# Mutational analysis of an antibody Fv against a Curvibacter DUF1488 domain-containing protein

Target sequence: MTADFSFEDGGYLIEVYASEVQPGQWKVRSVFQRLSDLDDEHDTAAVIRHESDVIFESMPHAMLAGREQAKQLVRSGSVGL

Starting Fv: VH: DVQLQESGPSLVKPSQTLSLTCSVTGDSISSDFWSWIRKFPGNRLEYMGFVYNERSIHYNPSLKSRISITRDTSKNQYYLDLNSVTTEDTATYYCANDPGDYWGQGTLVTVSA VL: DIVLTQSPATLSVTPGNSVSLSCRASQSVSTYLHWYQQKSHESPRLLIKYASTLQSGIPSRFSGSGSGTDFTLSINSVETEDFGMYFCQQLLYDDFTFGGGTKLEIK

The two are predicted to dock like this:
């Protein structure tokens, strides 16, 4: 089972995906793109992907924690592009 | 500033559907998680669920069979529908974002014959 | 189901004194616990996120600590505006359970 959402922070468009990999075990991935690259006329934009090491016990926790983690990655400069 | 305001009936009869609206101003609802929380007489709080979009909705398991949370981005509103209410659903209902930076002022709904 | 037990149910304090409020979970919630204040006729207000992170705009006399099953909200030098209800909420399990609350009142 998969849930997803997107938001903007720190100059990025961020998409977060929460997937149930086993019953009661949720994994989170994030996809980052610069907002400035989305206005680019080229067909390709740089995309950074991050997968959390943490397994969550519920979907709502995974989604909210994934949002917070993605914000921290952007604000710490860990996204890198 | 972001502001939230609940609206809807203050009195609902048993077996009917309780329907509430949260109107959001100062930000787009497409950019956040939007939840419903209720407070029963006696100061007990219950988290009811959230909506982000049609694929990313969560309901408290205790309510899953009778709750629906939806949104309308064109009106910047989101909604609570609670089916088959009983007197035990009498509570003050709040809308809020998650983790709870912004809350509505709450609306008391009484379920009574 | 996870249960959050808040104690004491009522805490009487003279303004200027410091207090600690307890929240205990029936199973570990790691650090996924929030604290809220609710004054009479007002909506809840988020004080502490994730056990120990002070919410923006909340006075620094509020602090949170703990992990796992035992959590504490501390208020240094209670002010008259601090009286009201305090609730903890877990965010690890999918019902996002609230505790029963502690009423902080003037002694």
């Amino acid at each position: 089972m998969t849930a997803d959402f997107s938001f903007e922070d720190g100059g990025y468009l961020i998409e977060v995906y929460a997937s149930e990999v086993q019953p009661g075990q949720w994994k989170v991935r994030s996809v980052f793109q610069r907002l400035s690259d989305l206005d680019d006329e080229h067909d390709t934009a740089a995309v950074i992907r991050h997968e959390s090491d943490v397994i969550f016990e519920s979907m709502p926790h995974a989604m909210l924690a994934g949002r917070e983690q993605a914000k921290q990655l952007v604000r710490s400069g860990s996204v890198g592009l | 500033d972001v502001q939230l305001q609940e609206s809807g009936p203050s009195l609902v009869k048993p077996s009917q559907t309780l329907s509430l609206t949260c109107s959001v101003t100062g930000d787009s609802i497409s950019s956040d998680f939007w939840s419903w929380i209720r407070k029963f007489p006696g100061n007990r709080l219950e988290y009811m669920g959230f909506v982000y979009n049609e694929r990313s909705i969560h309901y408290n398991p205790s309510l899953k069979s009778r709750i629906s949370i939806t949104r309308d981005t064109s009106k910047n509103q989101y909604y609570l529908d609670l089916n088959s209410v009983t007197t035990e659903d009498t509570a003050t209902y709040y809308c809020a974002n998650d983790p709870g930076d912004y809350w509505g002022q709450g609306t008391l709904v009484t379920v009574s014959a | 189901d996870i249960v959050l037990t808040q104690s004491p149910a009522t805490l009487s304090v003279t303004p200027g004194n410091s207090v600690s409020l307890s929240c205990r979970a029936s199973q570990s919630v790691s650090t996924y616990l929030h604290w809220y204040q609710q004054k009479s006729h007002e909506s809840p207000r988020l004080l502490i996120k994730y056990a120990s992170t002070l919410q923006s705009g909340i006075p620094s006399r509020f602090s949170g600590s703990g992990s796992g099953t035992d959590f504490t909200l501390s208020i240094n030098s209670v002010e008259t505006e601090d009286f009201g209800m305090y609730f903890c909420q877990q965010l690890l399990y999918d019902d996002f359970t609230f505790g029963g609350g502690t009423k902080l009142e003037i002694k």

The site on the DUF1488 protein centres on a helix bearing M59, P60, H61, M63, L64, R67 and E68. It is flanked by a strand carrying D4, F5 and S6 and a loop carrying V54, F56, E57 and S58. In the starting complex, the heavy chain covers the strand and the helix's hydrophobic face, while the light chain meets P60, H61 and the loop.

All structures and binding effects described here are computed predictions, not measurements. Each candidate is compared with the template, the best design at that point. Numbering is sequential along each chain rather than by an antibody scheme. Binder residues are labelled heavy-chain or light-chain, and unlabelled residues belong to the target.

## 1. Heavy-chain F50Y

Should heavy-chain F50Y be made, recognition of the target is predicted to deteriorate. The original CDR-H2 phenylalanine rests against target P60 and M63. An added hydroxyl may be hard to accommodate at this nonpolar contact, but the candidate cannot be placed reliably, so its own contacts are unknown.

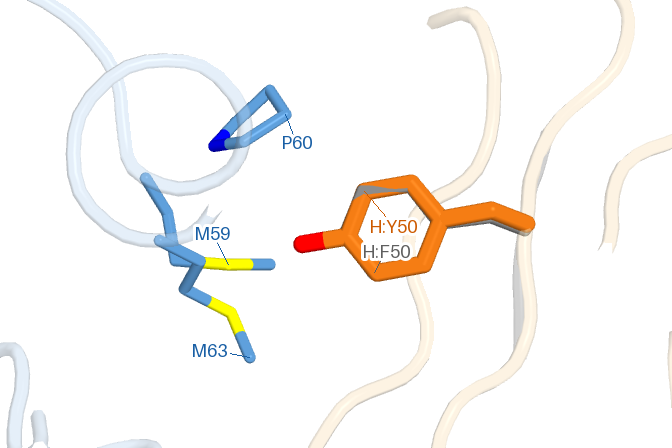
Heavy-chain F50Y is overlaid on the template's pose near target M59, P60 and M63, with the old side chain gray, the new one orange and target residues blue. Here and below, any dashes link polar atoms that lie close in one sampled model; the discussion ignores those that don't recur across predictions.

## 2. Heavy-chain D32L

Judged against the template, heavy-chain D32L confers diminished predicted binding. The CDR-H1 aspartate forms a salt bridge with target R67, which leucine cannot do. Losing that charge pair is the likely cost, although the mutant's pose is uncertain.

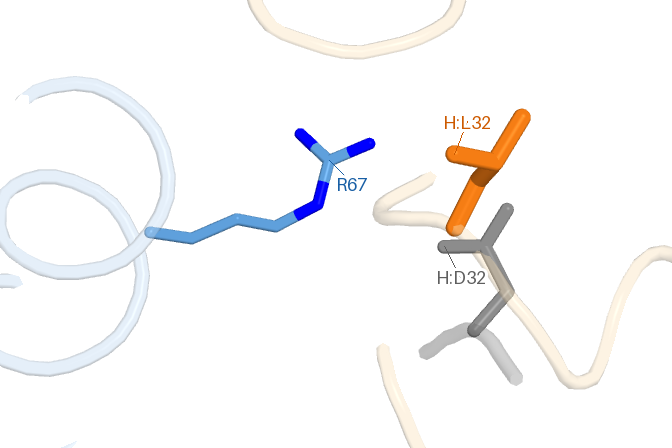
Heavy-chain D32L is shown with target R67.

## 3. Heavy-chain D98G

The computed outcome of heavy-chain D98G is a large gain in binding, and this candidate becomes the template. The CDR-H3 aspartate lies against target L64 and hydrogen-bonds to R67 through its backbone, whereas glycine only grazes R67.

The pose also shifts. Heavy-chain P99 settles against L64 and E68, and heavy-chain Y52 against M63. Heavy-chain Y52 and S56 lose their hydrogen bonds to the target strand's backbone, and heavy-chain H58 loses its packing with P60. The benefit may come from removing a carboxylate near hydrophobic L64 and acidic E68, from the repositioning, or from both.

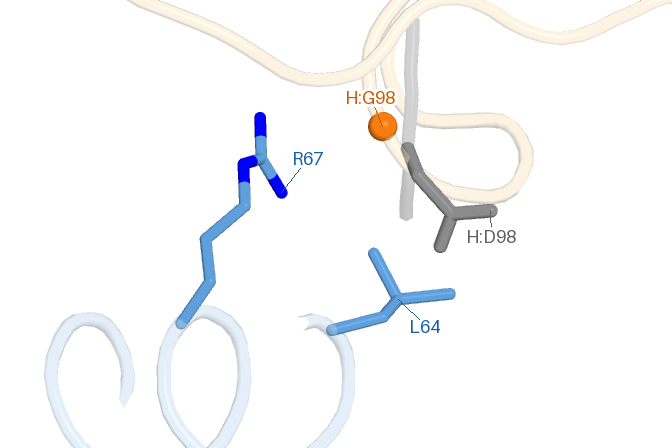
Heavy-chain D98G is shown with target L64 and R67, the previous binder overlaid on the new pose.

## 4. Light-chain F96G

For light-chain F96G, the prediction is reduced binding. The CDR-L3 phenylalanine covers target H61 and L64, while glycine makes no lasting contact. Other contacts rearrange: heavy-chain F50 reaches H61, for example, and heavy-chain D101 loses a salt bridge with R67. Removing the ring probably leaves a gap that its neighbours cannot adequately fill.

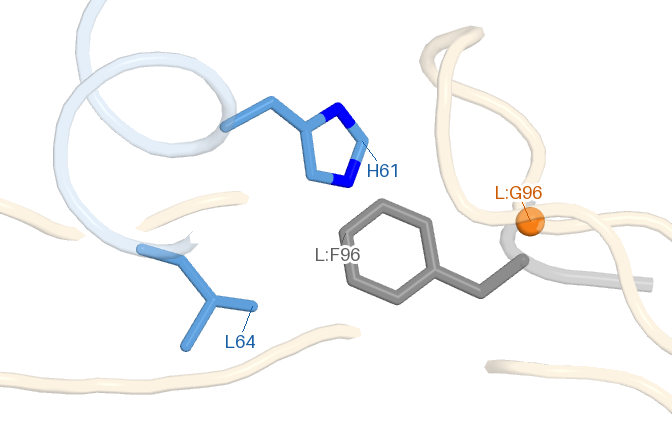
Light-chain F96G is shown with target H61 and L64.

## 5. Light-chain D94N

With light-chain D94N, modelled association with the target seems to improve, and the mutation is carried forward. The CDR-L3 aspartate hydrogen-bonds to target H61 and, through its backbone, to E57, but it also holds its negative charge close to that glutamate. Asparagine is similar in size but neutral, and it hydrogen-bonds to E57. Relief of charge repulsion is the simplest explanation.

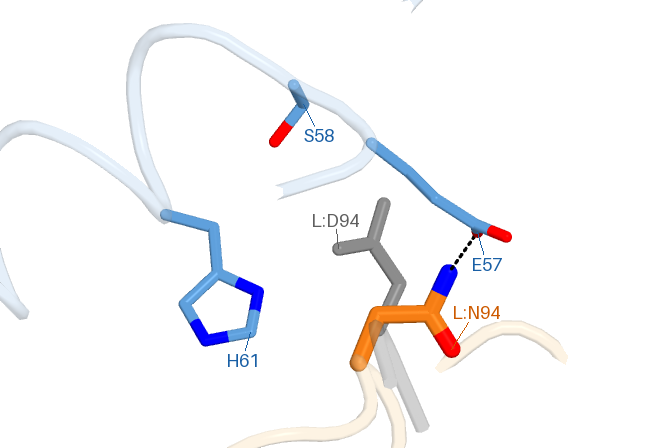
Light-chain D94N is shown with target E57, S58 and H61.

## 6. Heavy-chain S56I/G98F and light-chain Y93S

Swapped into the template, heavy-chain S56I/G98F and light-chain Y93S boost predicted binding, and all three are carried forward. In CDR-H2, isoleucine keeps the serine's contacts with target P60 and M63 and extends to M59. In CDR-H3, phenylalanine lies against L64 and E68 and makes a backbone hydrogen bond to R67, which glycine scarcely reaches. Light-chain residue 93 only brushes H61, before and after.

Heavy-chain F33 and Y52 lose their packing with M63, as does heavy-chain P99 with L64. The added hydrophobic coverage plausibly outweighs these losses, but this candidate does not separate the mutations' contributions.

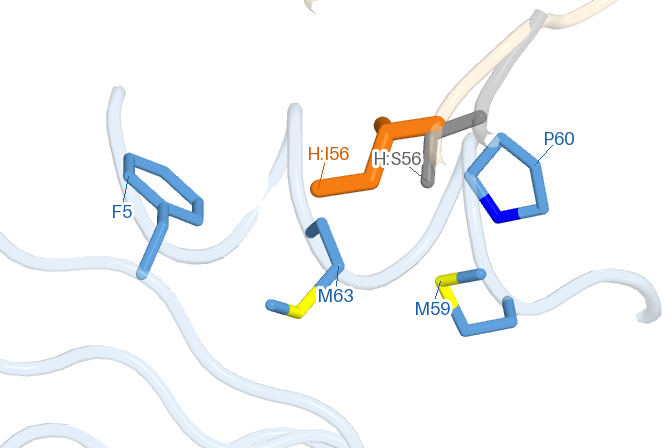
Heavy-chain S56I is shown with target F5, M59, P60 and M63.

## 7. Heavy-chain H58L

Should heavy-chain H58L be made, recognition is expected to continue essentially unaltered. The CDR-H2 histidine skims target S58, P60 and H61. Leucine sits more firmly against H61, and light-chain N94 gains a hydrogen bond to target S58. These additions bring no evident advantage, and the template keeps its histidine.

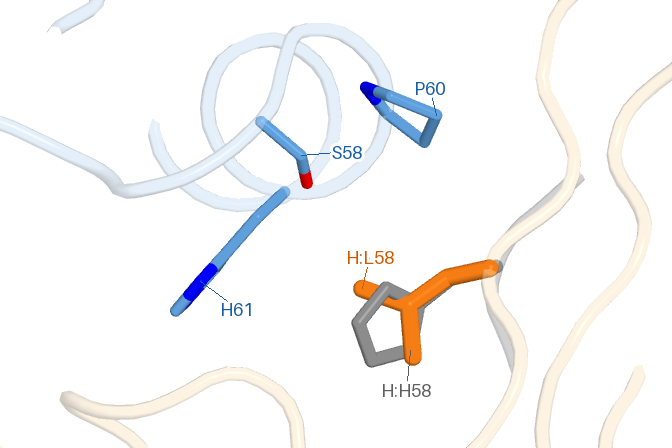
Heavy-chain H58L is shown with target S58, P60 and H61.

## 8. Heavy-chain F33E/I56M and light-chain T53Q

Judged against the template, heavy-chain F33E/I56M with light-chain T53Q confers greatly diminished predicted binding. The CDR-H1 phenylalanine contacts target F5, L64 and R67. Glutamate keeps L64 and forms a salt bridge with R67, but gives up F5. Methionine trades the isoleucine's P60 contact for F5, and the CDR-L2 glutamine rests against Q72 without the threonine's hydrogen bond.

Elsewhere, light-chain K49 gains a salt bridge with E68, and heavy-chain F98 loses its backbone bond to R67. The new charge pairs may fail to repay the cost of replacing a ring with a carboxylate on a hydrophobic patch, though no mutation is isolated.

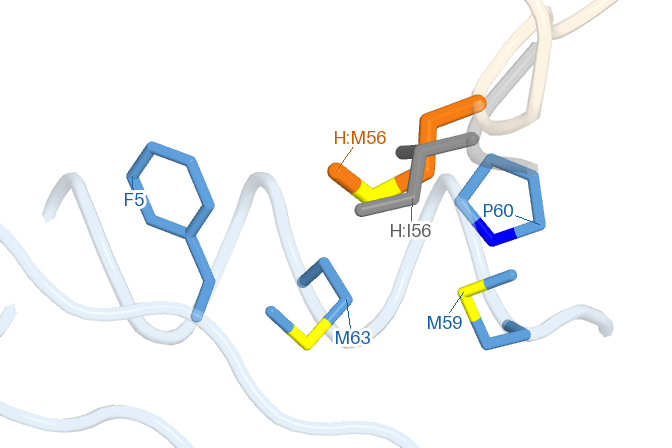
Heavy-chain I56M is shown with target F5, M59, P60 and M63.

## 9. Heavy-chain F98D

The computed outcome of heavy-chain F98D is a loss of binding. Restoring the starting aspartate preserves the contact with target L64 and the backbone bond to R67, but packing against E68 passes to heavy-chain P99. Together with candidate 3, this suggests that negative charge is unwelcome here, since residues as different as glycine and phenylalanine both fare better.

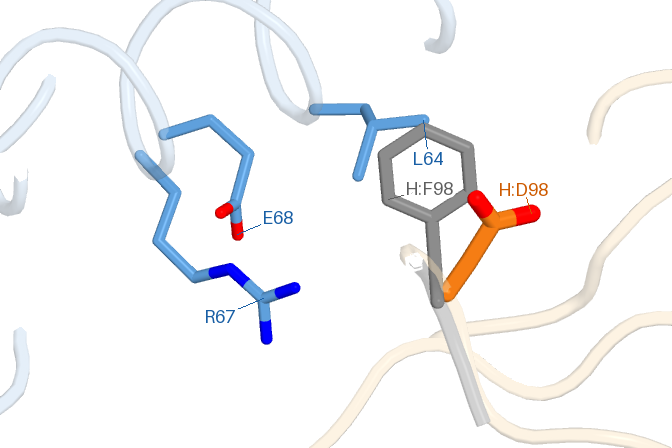
Heavy-chain F98D is shown with target L64, R67 and E68.

## 10. Light-chain F96Y

For light-chain F96Y, the prediction is sharply reduced binding. Tyrosine retains the phenylalanine's contact with target H61 but loses L64, perhaps because the ring must move to accommodate the hydroxyl. Since glycine is also disfavored, this position appears to need both a close fit and a nonpolar side chain.

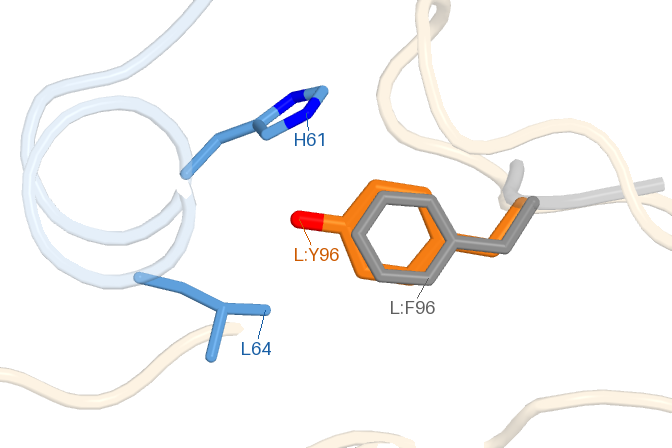
Light-chain F96Y is shown with target H61 and L64.

## 11. Light-chain Y32F

With light-chain Y32F, modelled association seems to hold. Either CDR-L1 ring lies against V54 and F56 in the target loop, suggesting that the hydroxyl contributes little. The template retains tyrosine.

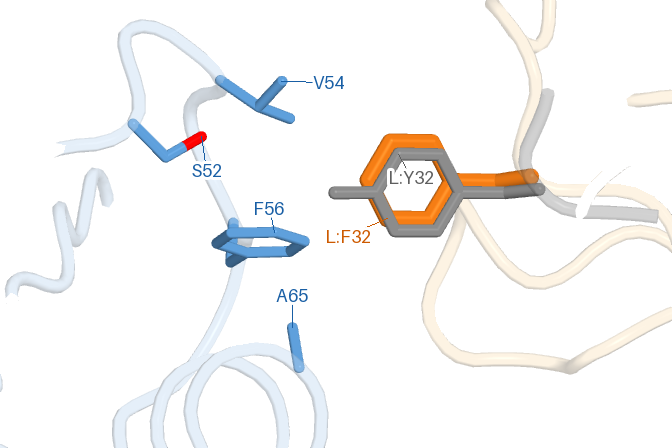
Light-chain Y32F is shown with target S52, V54, F56 and A65.

## 12. Heavy-chain F33W/P99L and light-chain L54W

Swapped into the template, heavy-chain F33W/P99L and light-chain L54W severely impair predicted binding. Beforehand, the phenylalanine contacts target F5, L64 and R67, the proline grazes E68, and the CDR-L2 leucine has no persistent contact. No dependable pose emerges for the candidate. All three side chains grow, so crowding is possible, but contacts cannot establish the cause.

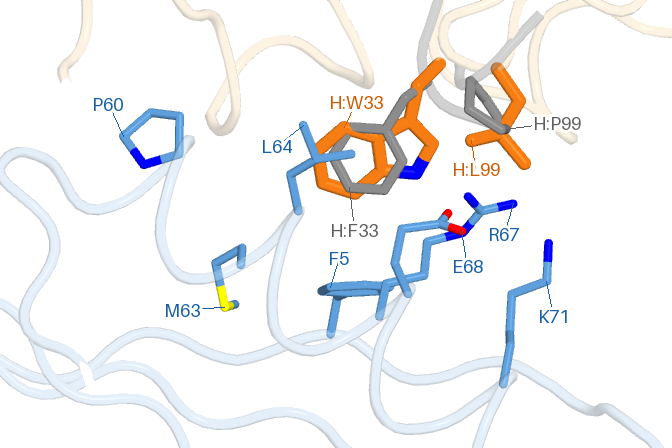
Heavy-chain F33W/P99L is shown with target residues including F5, L64, R67 and E68.

## 13. Heavy-chain F50Y and light-chain Y32F/L91V

Should heavy-chain F50Y and light-chain Y32F/L91V be made, recognition is predicted to deteriorate. The new tyrosine keeps target P60 and L64, adds packing with H61, and hydrogen-bonds to P60 and H61. Light-chain F32 adds A65 to its V54 and F56 contacts. In CDR-L3, valine loses the leucine's backbone hydrogen bond to H61.

Contacts also appear elsewhere, so a busier interface is not necessarily a better one. Light-chain Y32F is neutral alone, whereas heavy-chain F50Y is unfavorable in the starting design. Suspicion therefore falls on the added hydroxyl, the lost backbone bond, or both.

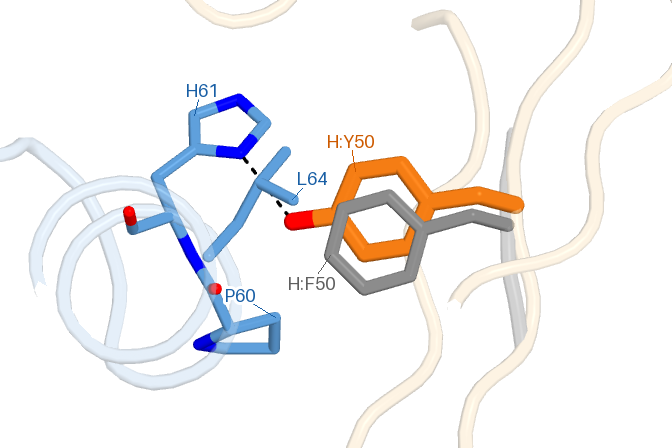
Heavy-chain F50Y is shown with target P60, H61 and L64.

## 14. Heavy-chain H58T

The computed outcome of heavy-chain H58T is a loss of binding. Threonine presses against target P60 in place of the histidine's glancing contacts with S58, P60 and H61. These contacts do not explain the loss. As leucine is tolerated, the short, β-branched shape of threonine may fit poorly.

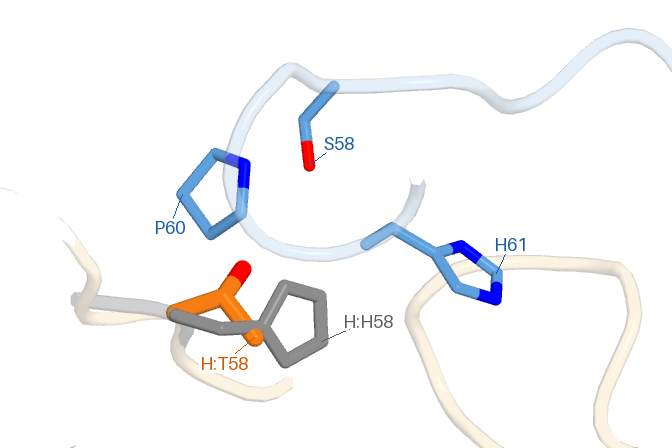
Heavy-chain H58T is shown with target S58, P60 and H61.

## 15. Light-chain Y32H

For light-chain Y32H, the prediction is reduced binding. Histidine meets target V54 and F56 as tyrosine does, and light-chain L54 gains a backbone hydrogen bond to R75. Because tyrosine and phenylalanine perform alike, the smaller, more polar imidazole is probably a poorer cover for this hydrophobic patch.

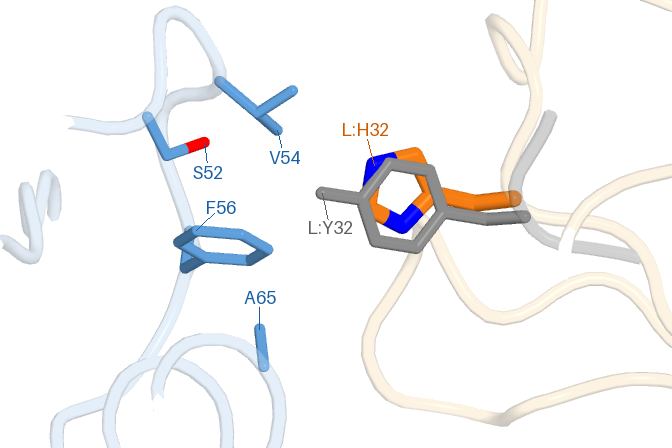
Light-chain Y32H is shown with target S52, V54, F56 and A65.

## 16. Heavy-chain N53S/I56V/H58L

With heavy-chain N53S/I56V/H58L, modelled association seems to hold, and the template is unchanged. Neither asparagine nor serine steadily engages the target, and valine preserves the isoleucine's contacts with M59, P60 and M63. As in candidate 7, leucine meets H61 and light-chain N94 bonds to target S58. CDR-H2 apparently tolerates this combination because its hydrophobic coverage survives.

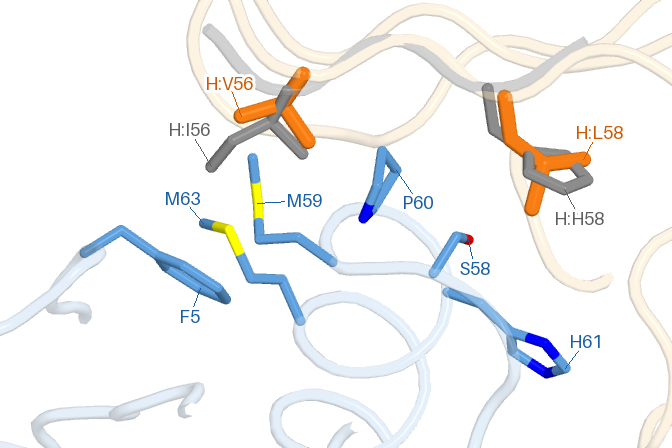
Heavy-chain I56V/H58L is shown with target F5, S58, M59, P60, H61 and M63.

## 17. Heavy-chain D32Y/R55F/F98V

Swapped into the template, heavy-chain D32Y/R55F/F98V strongly impairs predicted binding. Tyrosine forfeits the aspartate's salt bridge with target R67. The CDR-H2 phenylalanine only brushes M59, whereas arginine hydrogen-bonds to the D4 backbone. Valine keeps L64 but loses E68 and the backbone bond to R67, and heavy-chain Y52 separates from F5. These combined losses probably outweigh new contacts from heavy-chain S31 and light-chain L92, but their individual shares are unknown.

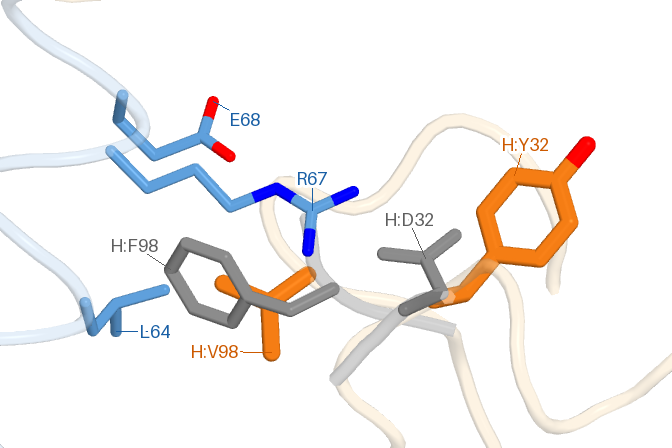
Heavy-chain D32Y/F98V is shown with target L64, R67 and E68.

## Final design

Candidate 6 is the best design overall, with far better predicted binding than the starting Fv. It carries heavy-chain S56I/D98F and light-chain Y93S/D94N.

Final Fv: VH: DVQLQESGPSLVKPSQTLSLTCSVTGDSISSDFWSWIRKFPGNRLEYMGFVYNERIIHYNPSLKSRISITRDTSKNQYYLDLNSVTTEDTATYYCANFPGDYWGQGTLVTVSA VL: DIVLTQSPATLSVTPGNSVSLSCRASQSVSTYLHWYQQKSHESPRLLIKYASTLQSGIPSRFSGSGSGTDFTLSINSVETEDFGMYFCQQLLSNDFTFGGGTKLEIK

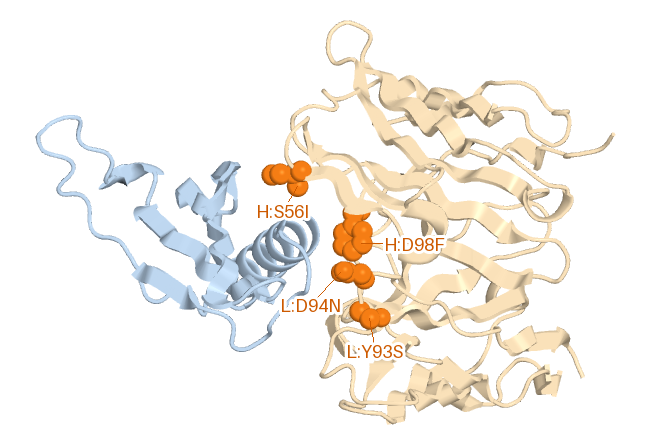
The final complex is shown with the target pale blue, the binder pale orange and side chains that differ from the start as orange spheres.

## What the target wants from a binder

The predictions favor a nonpolar aromatic cluster around target L64, formed by heavy-chain F33, F50 and F98 and light-chain F96. Beside it, isoleucine or valine at heavy-chain position 56 covers M59, P60 and M63, while tyrosine or phenylalanine at light-chain position 32 covers V54 and F56.

Around this core, they favor an acid at heavy-chain position 32 to pair with R67 and a neutral amide at light-chain position 94 beside E57. The best design also keeps hydrogen bonds from heavy-chain R55 to the D4 backbone, light-chain T53 to Q72 and the light-chain L91 backbone to H61, though none is tested alone.

The predictions argue against aspartate at heavy-chain position 98 or light-chain position 94, where it approaches a target glutamate. They also disfavor tyrosine at heavy-chain position 50, threonine at heavy-chain position 58, histidine at light-chain position 32, and glycine or especially tyrosine at light-chain position 96. Both candidates that replace heavy-chain F33 fare very poorly, albeit alongside other mutations, so keeping that ring is the cautious choice.